Substitutions in a minibinder against a Burkholderiales lumazine-binding protein

The starting design was a 94-residue minibinder that set its second helix, the following loop and its first strand against a lumazine-binding protein from Burkholderiales.

Target sequence: MKLPLAILATTLLACHPAGAQSTAPAEAIFSQYQSRERSFDPGIADLYCDTARIRNVRIYPNGQQRAVEVPAARYQQMIRDAMPLAREKGDYSTYSAVAFTPEGAGVRVTASRYSVLRQYTSPISLLIGACQGGRWAILEELSQSRP

Starting binder sequence: MTEEELEELIEELRKDYFVAVVPFDEPLSEEELADDVEMLFARFGFSPDGEDDPLYSVSGLGPKDLRKKIKENFEDSDRAITRPDKYIILARKK

Modelled complex:
């Protein structure tokens, strides 16, 4: 039994750029998220798992905060129904400081979201991973907004 | 109010407002409606004024009363008008 073969197999696994491979599906999902938002495509809703956790914290001028959560299926429907209005208003965001970090079996995407229409920046965080049936999708969206 | 009457009101409202109509298949509780409206405001750039407004059910209103309530709620800020069994109407003055 030769040690070089076992060491080589272990070295290949250790030298594999696992970080790049483990984030690639999330990078693809977030790329589609941005492009579908920019084109006002209601199909951005299809990027969500139907069991995703959706939470927004609104921050009011007096510093008061209000958190809201809705079921993913209703959020997906909201997106589909409201995208035509977003197109009429020119309501989209641009994203900067984008980072992809392995988290459990998925990938956490964090970014600074700039609303073109409302002219403010807020943090956004997406957990992207395997949905029921193995499809990669948004499993969690944590966001902030201002009135 | 009939579906046709509501559609006519929405079309008239769109002359002066950006309008989203968000239907739902089964009735929502008052809490679910409030959360859905707040999420719609958060996600799609609608903003209530500096104070929280209560959600209003408009079930059973005729076209004249609904038009009046729409006008009252959309004076100078974003508002929501809800029917707990049918849809949420969000509007923003152009």

On that helix, Met39, Leu40 and Phe44 covered a hydrophobic patch including target Val70, Tyr75, Met78, Ile79 and Ala82. Binder Asp36, Glu38 and Arg43 formed salt bridges with target Arg74, Arg58 and Glu37, respectively, while the strand lay along the target helix bearing Leu85 and Lys89. All structures and changes in binding here were predicted, not measured. Each mutant was compared with its parent, the best design up to that point.

Asp35→Ser + Arg43→Tyr was predicted to be strongly deleterious. In the parent, Asp35 rested on target Val68, and Arg43 paired with target Glu37 and hydrogen-bonded to Tyr75. The mutant could not be placed reliably, so the loss of these contacts is only a possible cause.

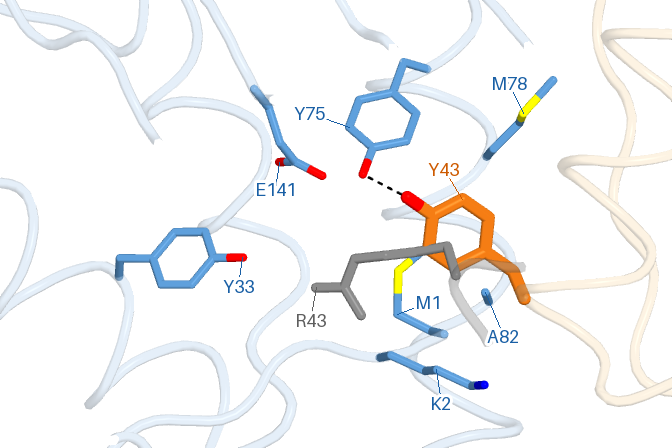
Binder Arg43→Tyr, with the old side chain gray, the new one orange, and target residues including Tyr33, Tyr75 and Met78 blue. The close-ups each come from a single predicted structure, whose polar contacts are dashed; some don't hold up in repeat predictions, and the text doesn't count them.

With Ala42→Leu + Arg92→Asp, computed binding went down. Leu42 kept alanine's contact with target Asn56 and reached Ser145, while Asp92 turned a like-charge approach to target Lys89 into a salt bridge. Binder Phe44, however, lost its backbone hydrogen bond to Lys89, perhaps reflecting a costly shift of the helix.

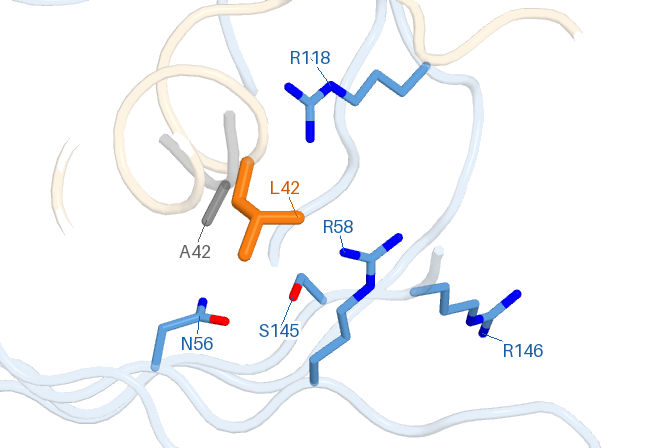
Binder Ala42→Leu with target Asn56, Arg58, Arg118 and Ser145.

Ala34→Arg + Pro48→Gly was predicted to boost binding, and both substitutions were carried forward. The contacts do not explain the gain: Arg34 came near the similarly charged target Arg66, Gly48 gave up proline's marginal contacts, and binder Glu38 lost its salt bridge to target Arg58. Glycine may have let the loop relax.

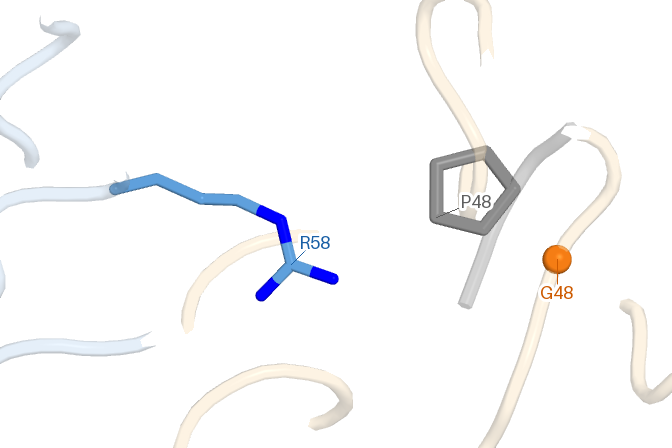
Binder Pro48→Gly with target Arg58.

Asp36→Leu + Ala91→Gln had lower predicted affinity. Leu36 stayed against target Arg74 and Met78 and added Val70, but could not form aspartate's salt bridge to Arg74. Gln91 settled against target Lys89. The added packing may not have repaid the lost charge pair.

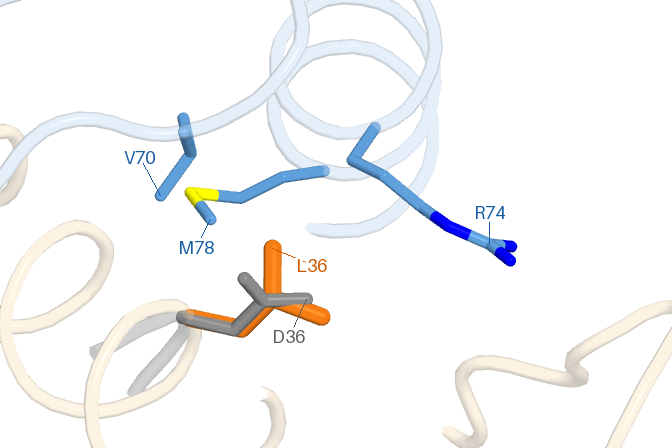
Binder Asp36→Leu with target Val70, Arg74 and Met78.

Phe18→Asn + Ala20→Phe made the modelled interaction much weaker. Phe18 had leaned on target Glu88, whereas Asn18 only grazed Leu85. Phe20 added target Ala82 to alanine's contact with Leu85. Lost nonpolar surface at the first position or crowding at the second could be responsible.

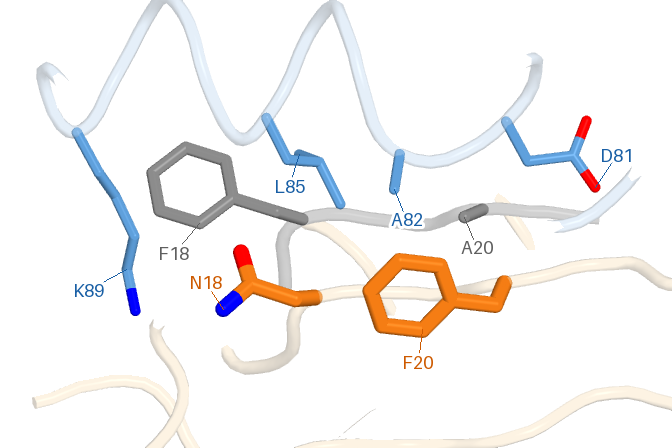
Binder Phe18→Asn + Ala20→Phe with target Asp81, Ala82, Leu85 and Lys89, the old binder overlaid on the new pose.

Ala42→Pro + Arg43→Trp was predicted to diminish binding greatly. The original residues had engaged target Asn56, Glu37 and Tyr75, but no dependable bound arrangement emerged for the mutant. Proline could have distorted the helix, and tryptophan may have fitted poorly in place of a flexible, charged side chain.

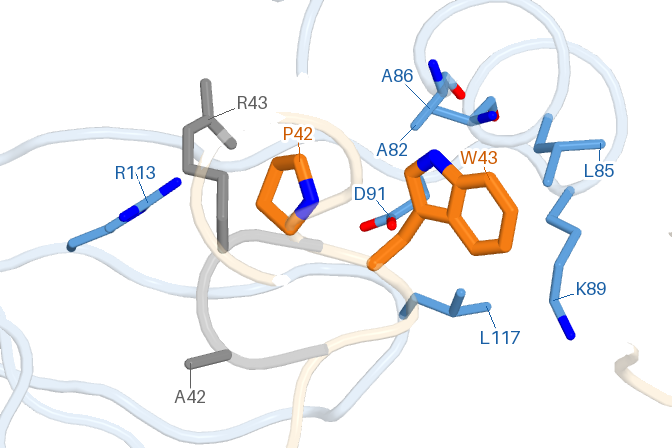
Binder Ala42→Pro + Arg43→Trp overlaid on the parent's pose, with target residues including Leu85, Lys89, Asp91 and Arg113.

Val22→Ile + Arg92→Val was predicted to be neutral, and the parent was retained. Ile22 met target Asp81 as valine had. Val92 lay against target Leu85 and Lys89, and the backbone hydrogen bond to Lys89 passed from binder residue 92 to Lys93, suggesting an even exchange.

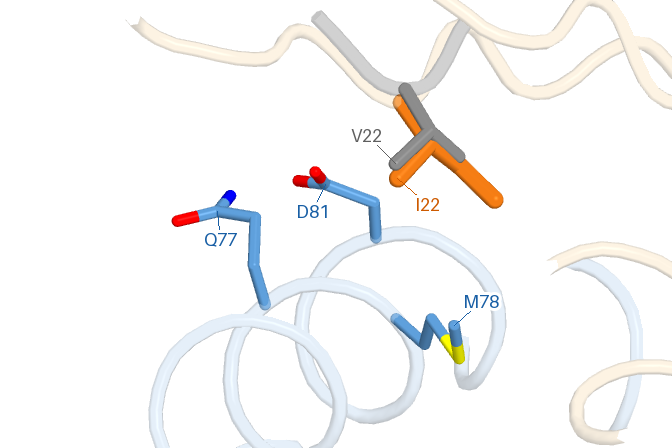
Binder Val22→Ile with target Gln77, Met78 and Asp81.

Ser47→Glu + Ile89→Met left computed binding about the same and was not kept. Glu47 made fuller contact with target Arg118 than serine had, though without a salt bridge, while binder Met89 lost isoleucine's contact with target Leu85. The two effects may have cancelled.

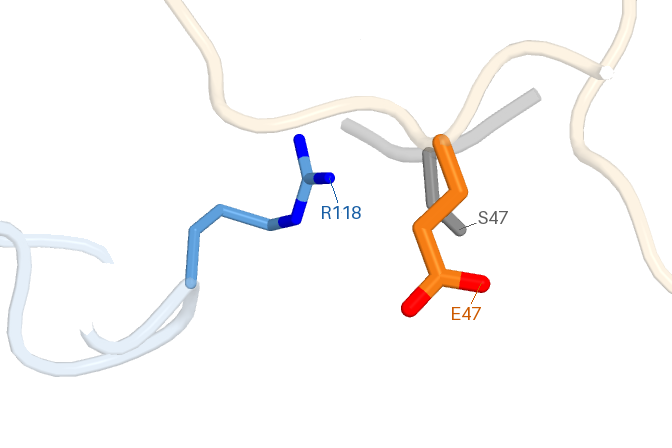
Binder Ser47→Glu with target Arg118.

For Pro23→Lys + Phe41→Ser, predicted affinity was essentially unchanged. Two marginal contacts became hydrogen bonds: a backbone bond between Lys23 and target Asp81, and bonding between Ser41 and target Arg58. Such bonds may gain little when they merely replace bonds to water. The parent stayed.

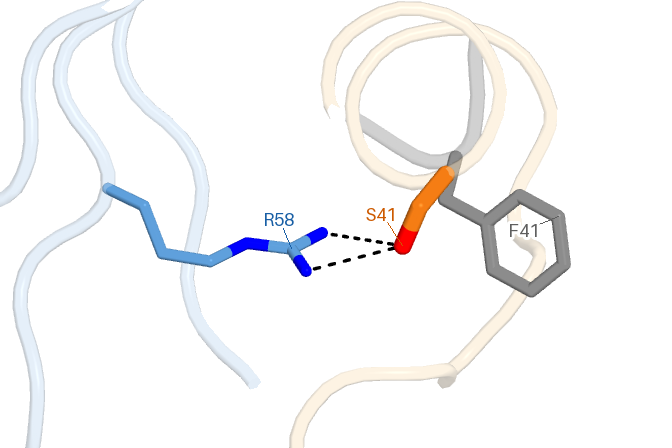
Binder Phe41→Ser with target Arg58.

Val22→Ile + Pro23→Lys was also predicted to be neutral and was set aside. Ile22 now extended from target Asp81 to Met78 and Ala82, and Lys23 repeated its backbone bond to Asp81. This end of the strand seemed tolerant of these substitutions without profiting from the extra contact.

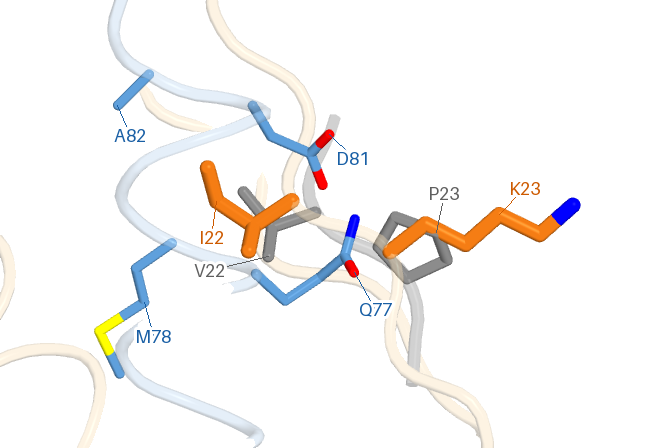
Binder Val22→Ile + Pro23→Lys with target Gln77, Met78, Asp81 and Ala82.

With Arg34→Ile + Phe41→Tyr, the modelled interaction got weaker. Ile34 removed the like charge beside target Arg66, and Tyr41 only brushed target Arg58, as phenylalanine had. Binder Glu38 regained its salt bridge to Arg58, while Asp36 lost packing against target Arg74. These mixed changes offer no clear cause.

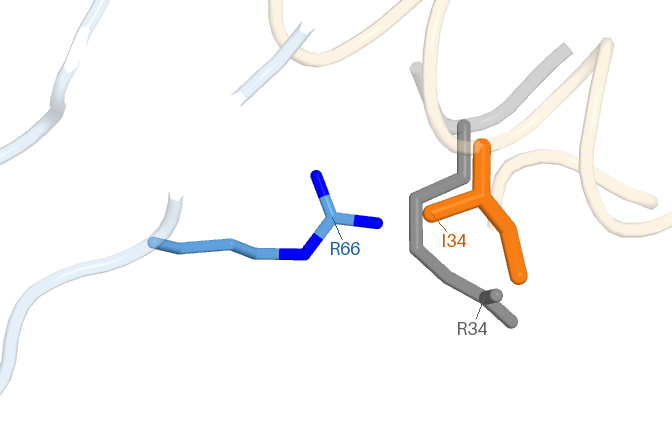
Binder Arg34→Ile with target Arg66.

Asp35→Glu + Arg43→Ser sent computed binding sharply down. Glu35 lacked the salt bridge that aspartate made with target Arg66 in this parent. Ser43 still hydrogen-bonded to target Tyr75 but neither packed against it nor paired with Glu37. Losses at either position could have contributed.

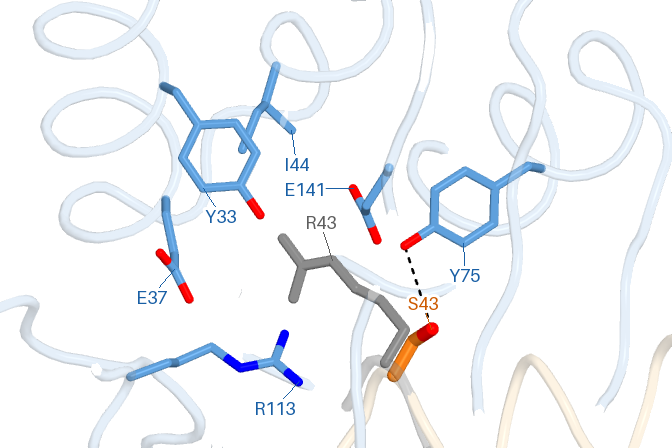
Binder Arg43→Ser with target Glu37, Tyr75 and Arg113.

Asp36→Glu + Phe41→Ser gave much lower predicted affinity. Glu36 preserved the salt bridge to target Arg74, and Ser41 again bonded to target Arg58, but binder Leu28 and Glu38 lost packing against target Arg74 and Arg66, respectively. Because Ser41 had appeared in a neutral mutant, the longer acid is the likelier cause, although it was not tested alone.

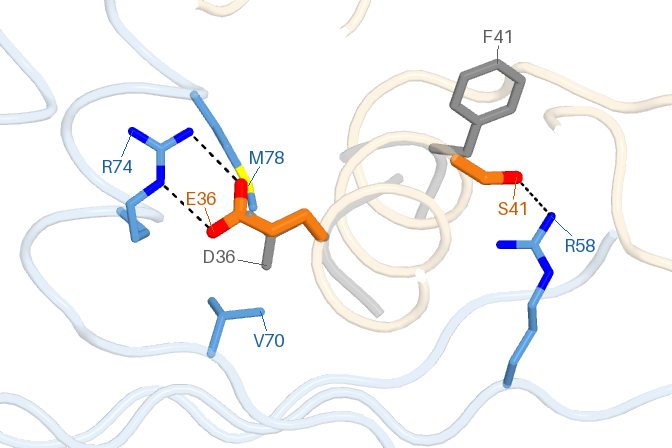
Binder Asp36→Glu + Phe41→Ser with target Arg58, Val70, Arg74 and Met78.

Phe18→Arg + Asp53→Ile was predicted to be deleterious. Arg18 kept the contact with target Glu88, added a salt bridge to it and reached Leu85. Binder residue 53 had no lasting target contact in either form. The contacts leave this result unexplained.

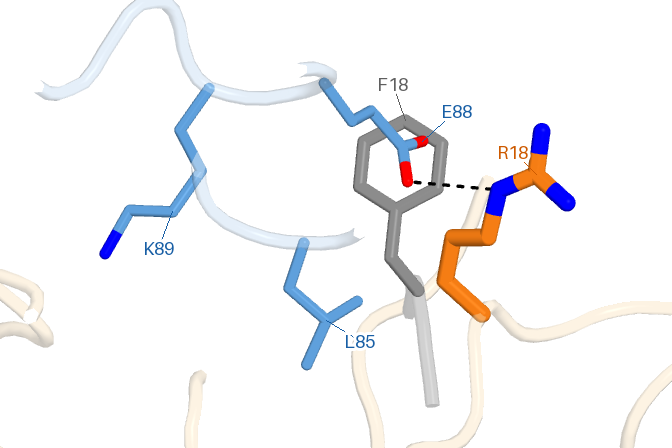
Binder Phe18→Arg with target Leu85, Glu88 and Lys89.

Arg34→Asp + Ala42→Asn made the modelled interaction far weaker. Asp34 formed no salt bridge with target Arg66 despite the reversed charge. Where alanine had simply touched target Asn56, Asn42 hydrogen-bonded to Asn56 and Arg58 and reached Ser145. As with leucine, a larger residue here may have hindered seating of the helix.

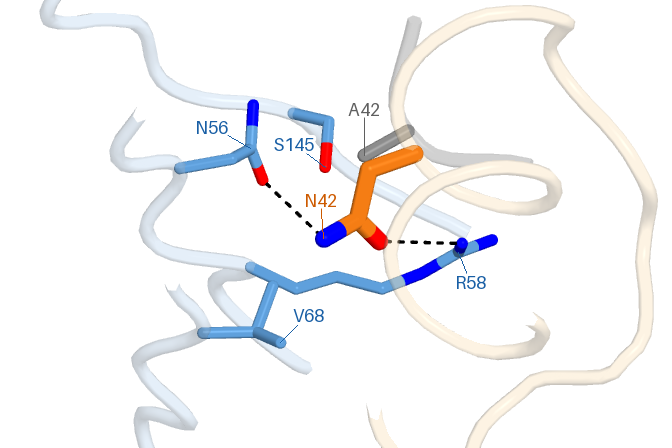
Binder Ala42→Asn with target Asn56, Arg58, Val68 and Ser145.

Val22→His + Arg43→Phe was predicted to diminish binding. His22 exchanged valine's packing against target Asp81 for a hydrogen bond and touched Gln77 and Met78. Phe43 lay against target Tyr75 and Ile79 but lost arginine's polar links to Glu37, Tyr75 and Arg113, for which a ring may be a poor replacement.

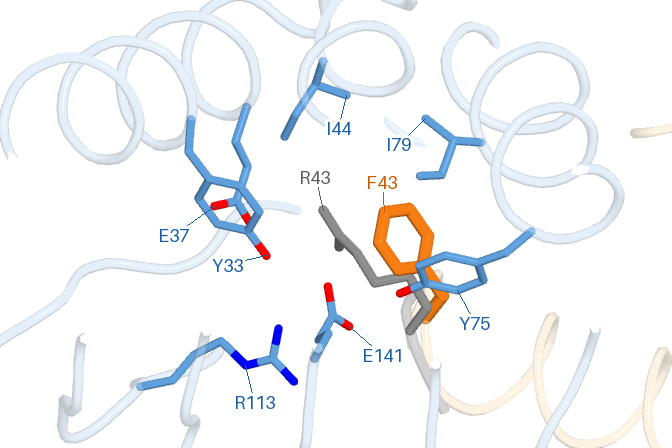
Binder Arg43→Phe with target Glu37, Tyr75, Ile79 and Arg113.

Gly45→Asn + Ser47→Pro had higher predicted affinity and became the parent. Glycine had made only a backbone bond to target Asp91, whereas Asn45 hydrogen-bonded to it and packed against both Asp91 and Arg118. Pro47 replaced a faint contact with target Arg118 by a backbone bond to Arg58, and may have stiffened the loop. The gain came even though binder Arg43 lost its salt bridge to target Glu37.

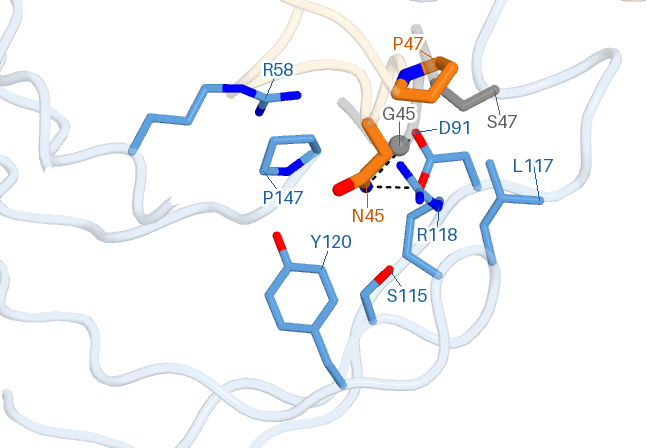
Binder Gly45→Asn + Ser47→Pro with target Arg58, Asp91, Arg118 and Pro147.

With Phe18→Leu + Phe46→Leu, computed binding went up, and both substitutions were kept. Leu18 preserved the contacts with target Glu88 and Lys89, while residue 46 left target Leu85 and Arg58 for Lys89. Binder Asp36, Leu40 and Pro47 gained packing, although Asp36 and Phe44 lost touch with target Met78. The smaller side chains may have allowed a better overall fit.

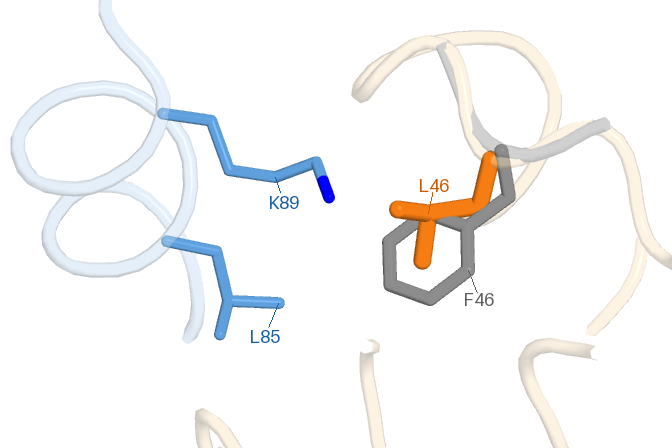
Binder Phe46→Leu with target Leu85 and Lys89.

The best design combined Phe18→Leu + Ala34→Arg + Gly45→Asn + Phe46→Leu + Ser47→Pro + Pro48→Gly. Its predicted affinity was far higher than that of the starting design, and its interface was modelled with confidence.

Final binder sequence: MTEEELEELIEELRKDYLVAVVPFDEPLSEEELRDDVEMLFARFNLPGDGEDDPLYSVSGLGPKDLRKKIKENFEDSDRAITRPDKYIILARKK

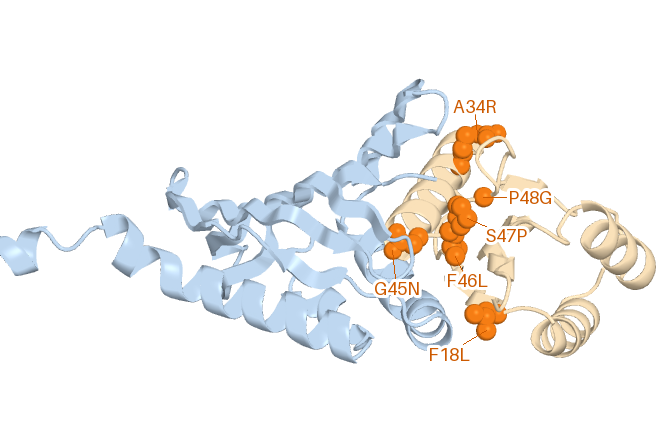
The final complex, with the target pale blue, the binder pale orange and side chains that differ from the start as orange spheres.

The predictions favored a binder with a hydrophobic helix face: Met39 among target Ile54, Val68, Val70, Tyr75 and Met78, and Leu40 and Phe44 around target Ala82. These binder residues were never varied, so their importance is inferred from contacts. Beside them, Asp36 paired with target Arg74, Glu38 with Arg66, a small Ala42 met Asn56, and Arg43 lay against Tyr75. The gains came with leucines at binder positions 18 and 46 facing target Lys89, Asn45 bonding to target Asp91, Pro47 beside target Arg118 and Pro147, and Arg34 together with Gly48.

The predictions disfavored every mutant that replaced binder Arg43, enlarged Ala42, altered Asp36 or put a polar residue at position 18, although substitutions always came in pairs, leaving individual effects uncertain. Added salt bridges and hydrogen bonds were an unreliable guide to computed binding. What fared best was keeping the helix's contact face intact while adjusting the loop after it and the edge of the interface.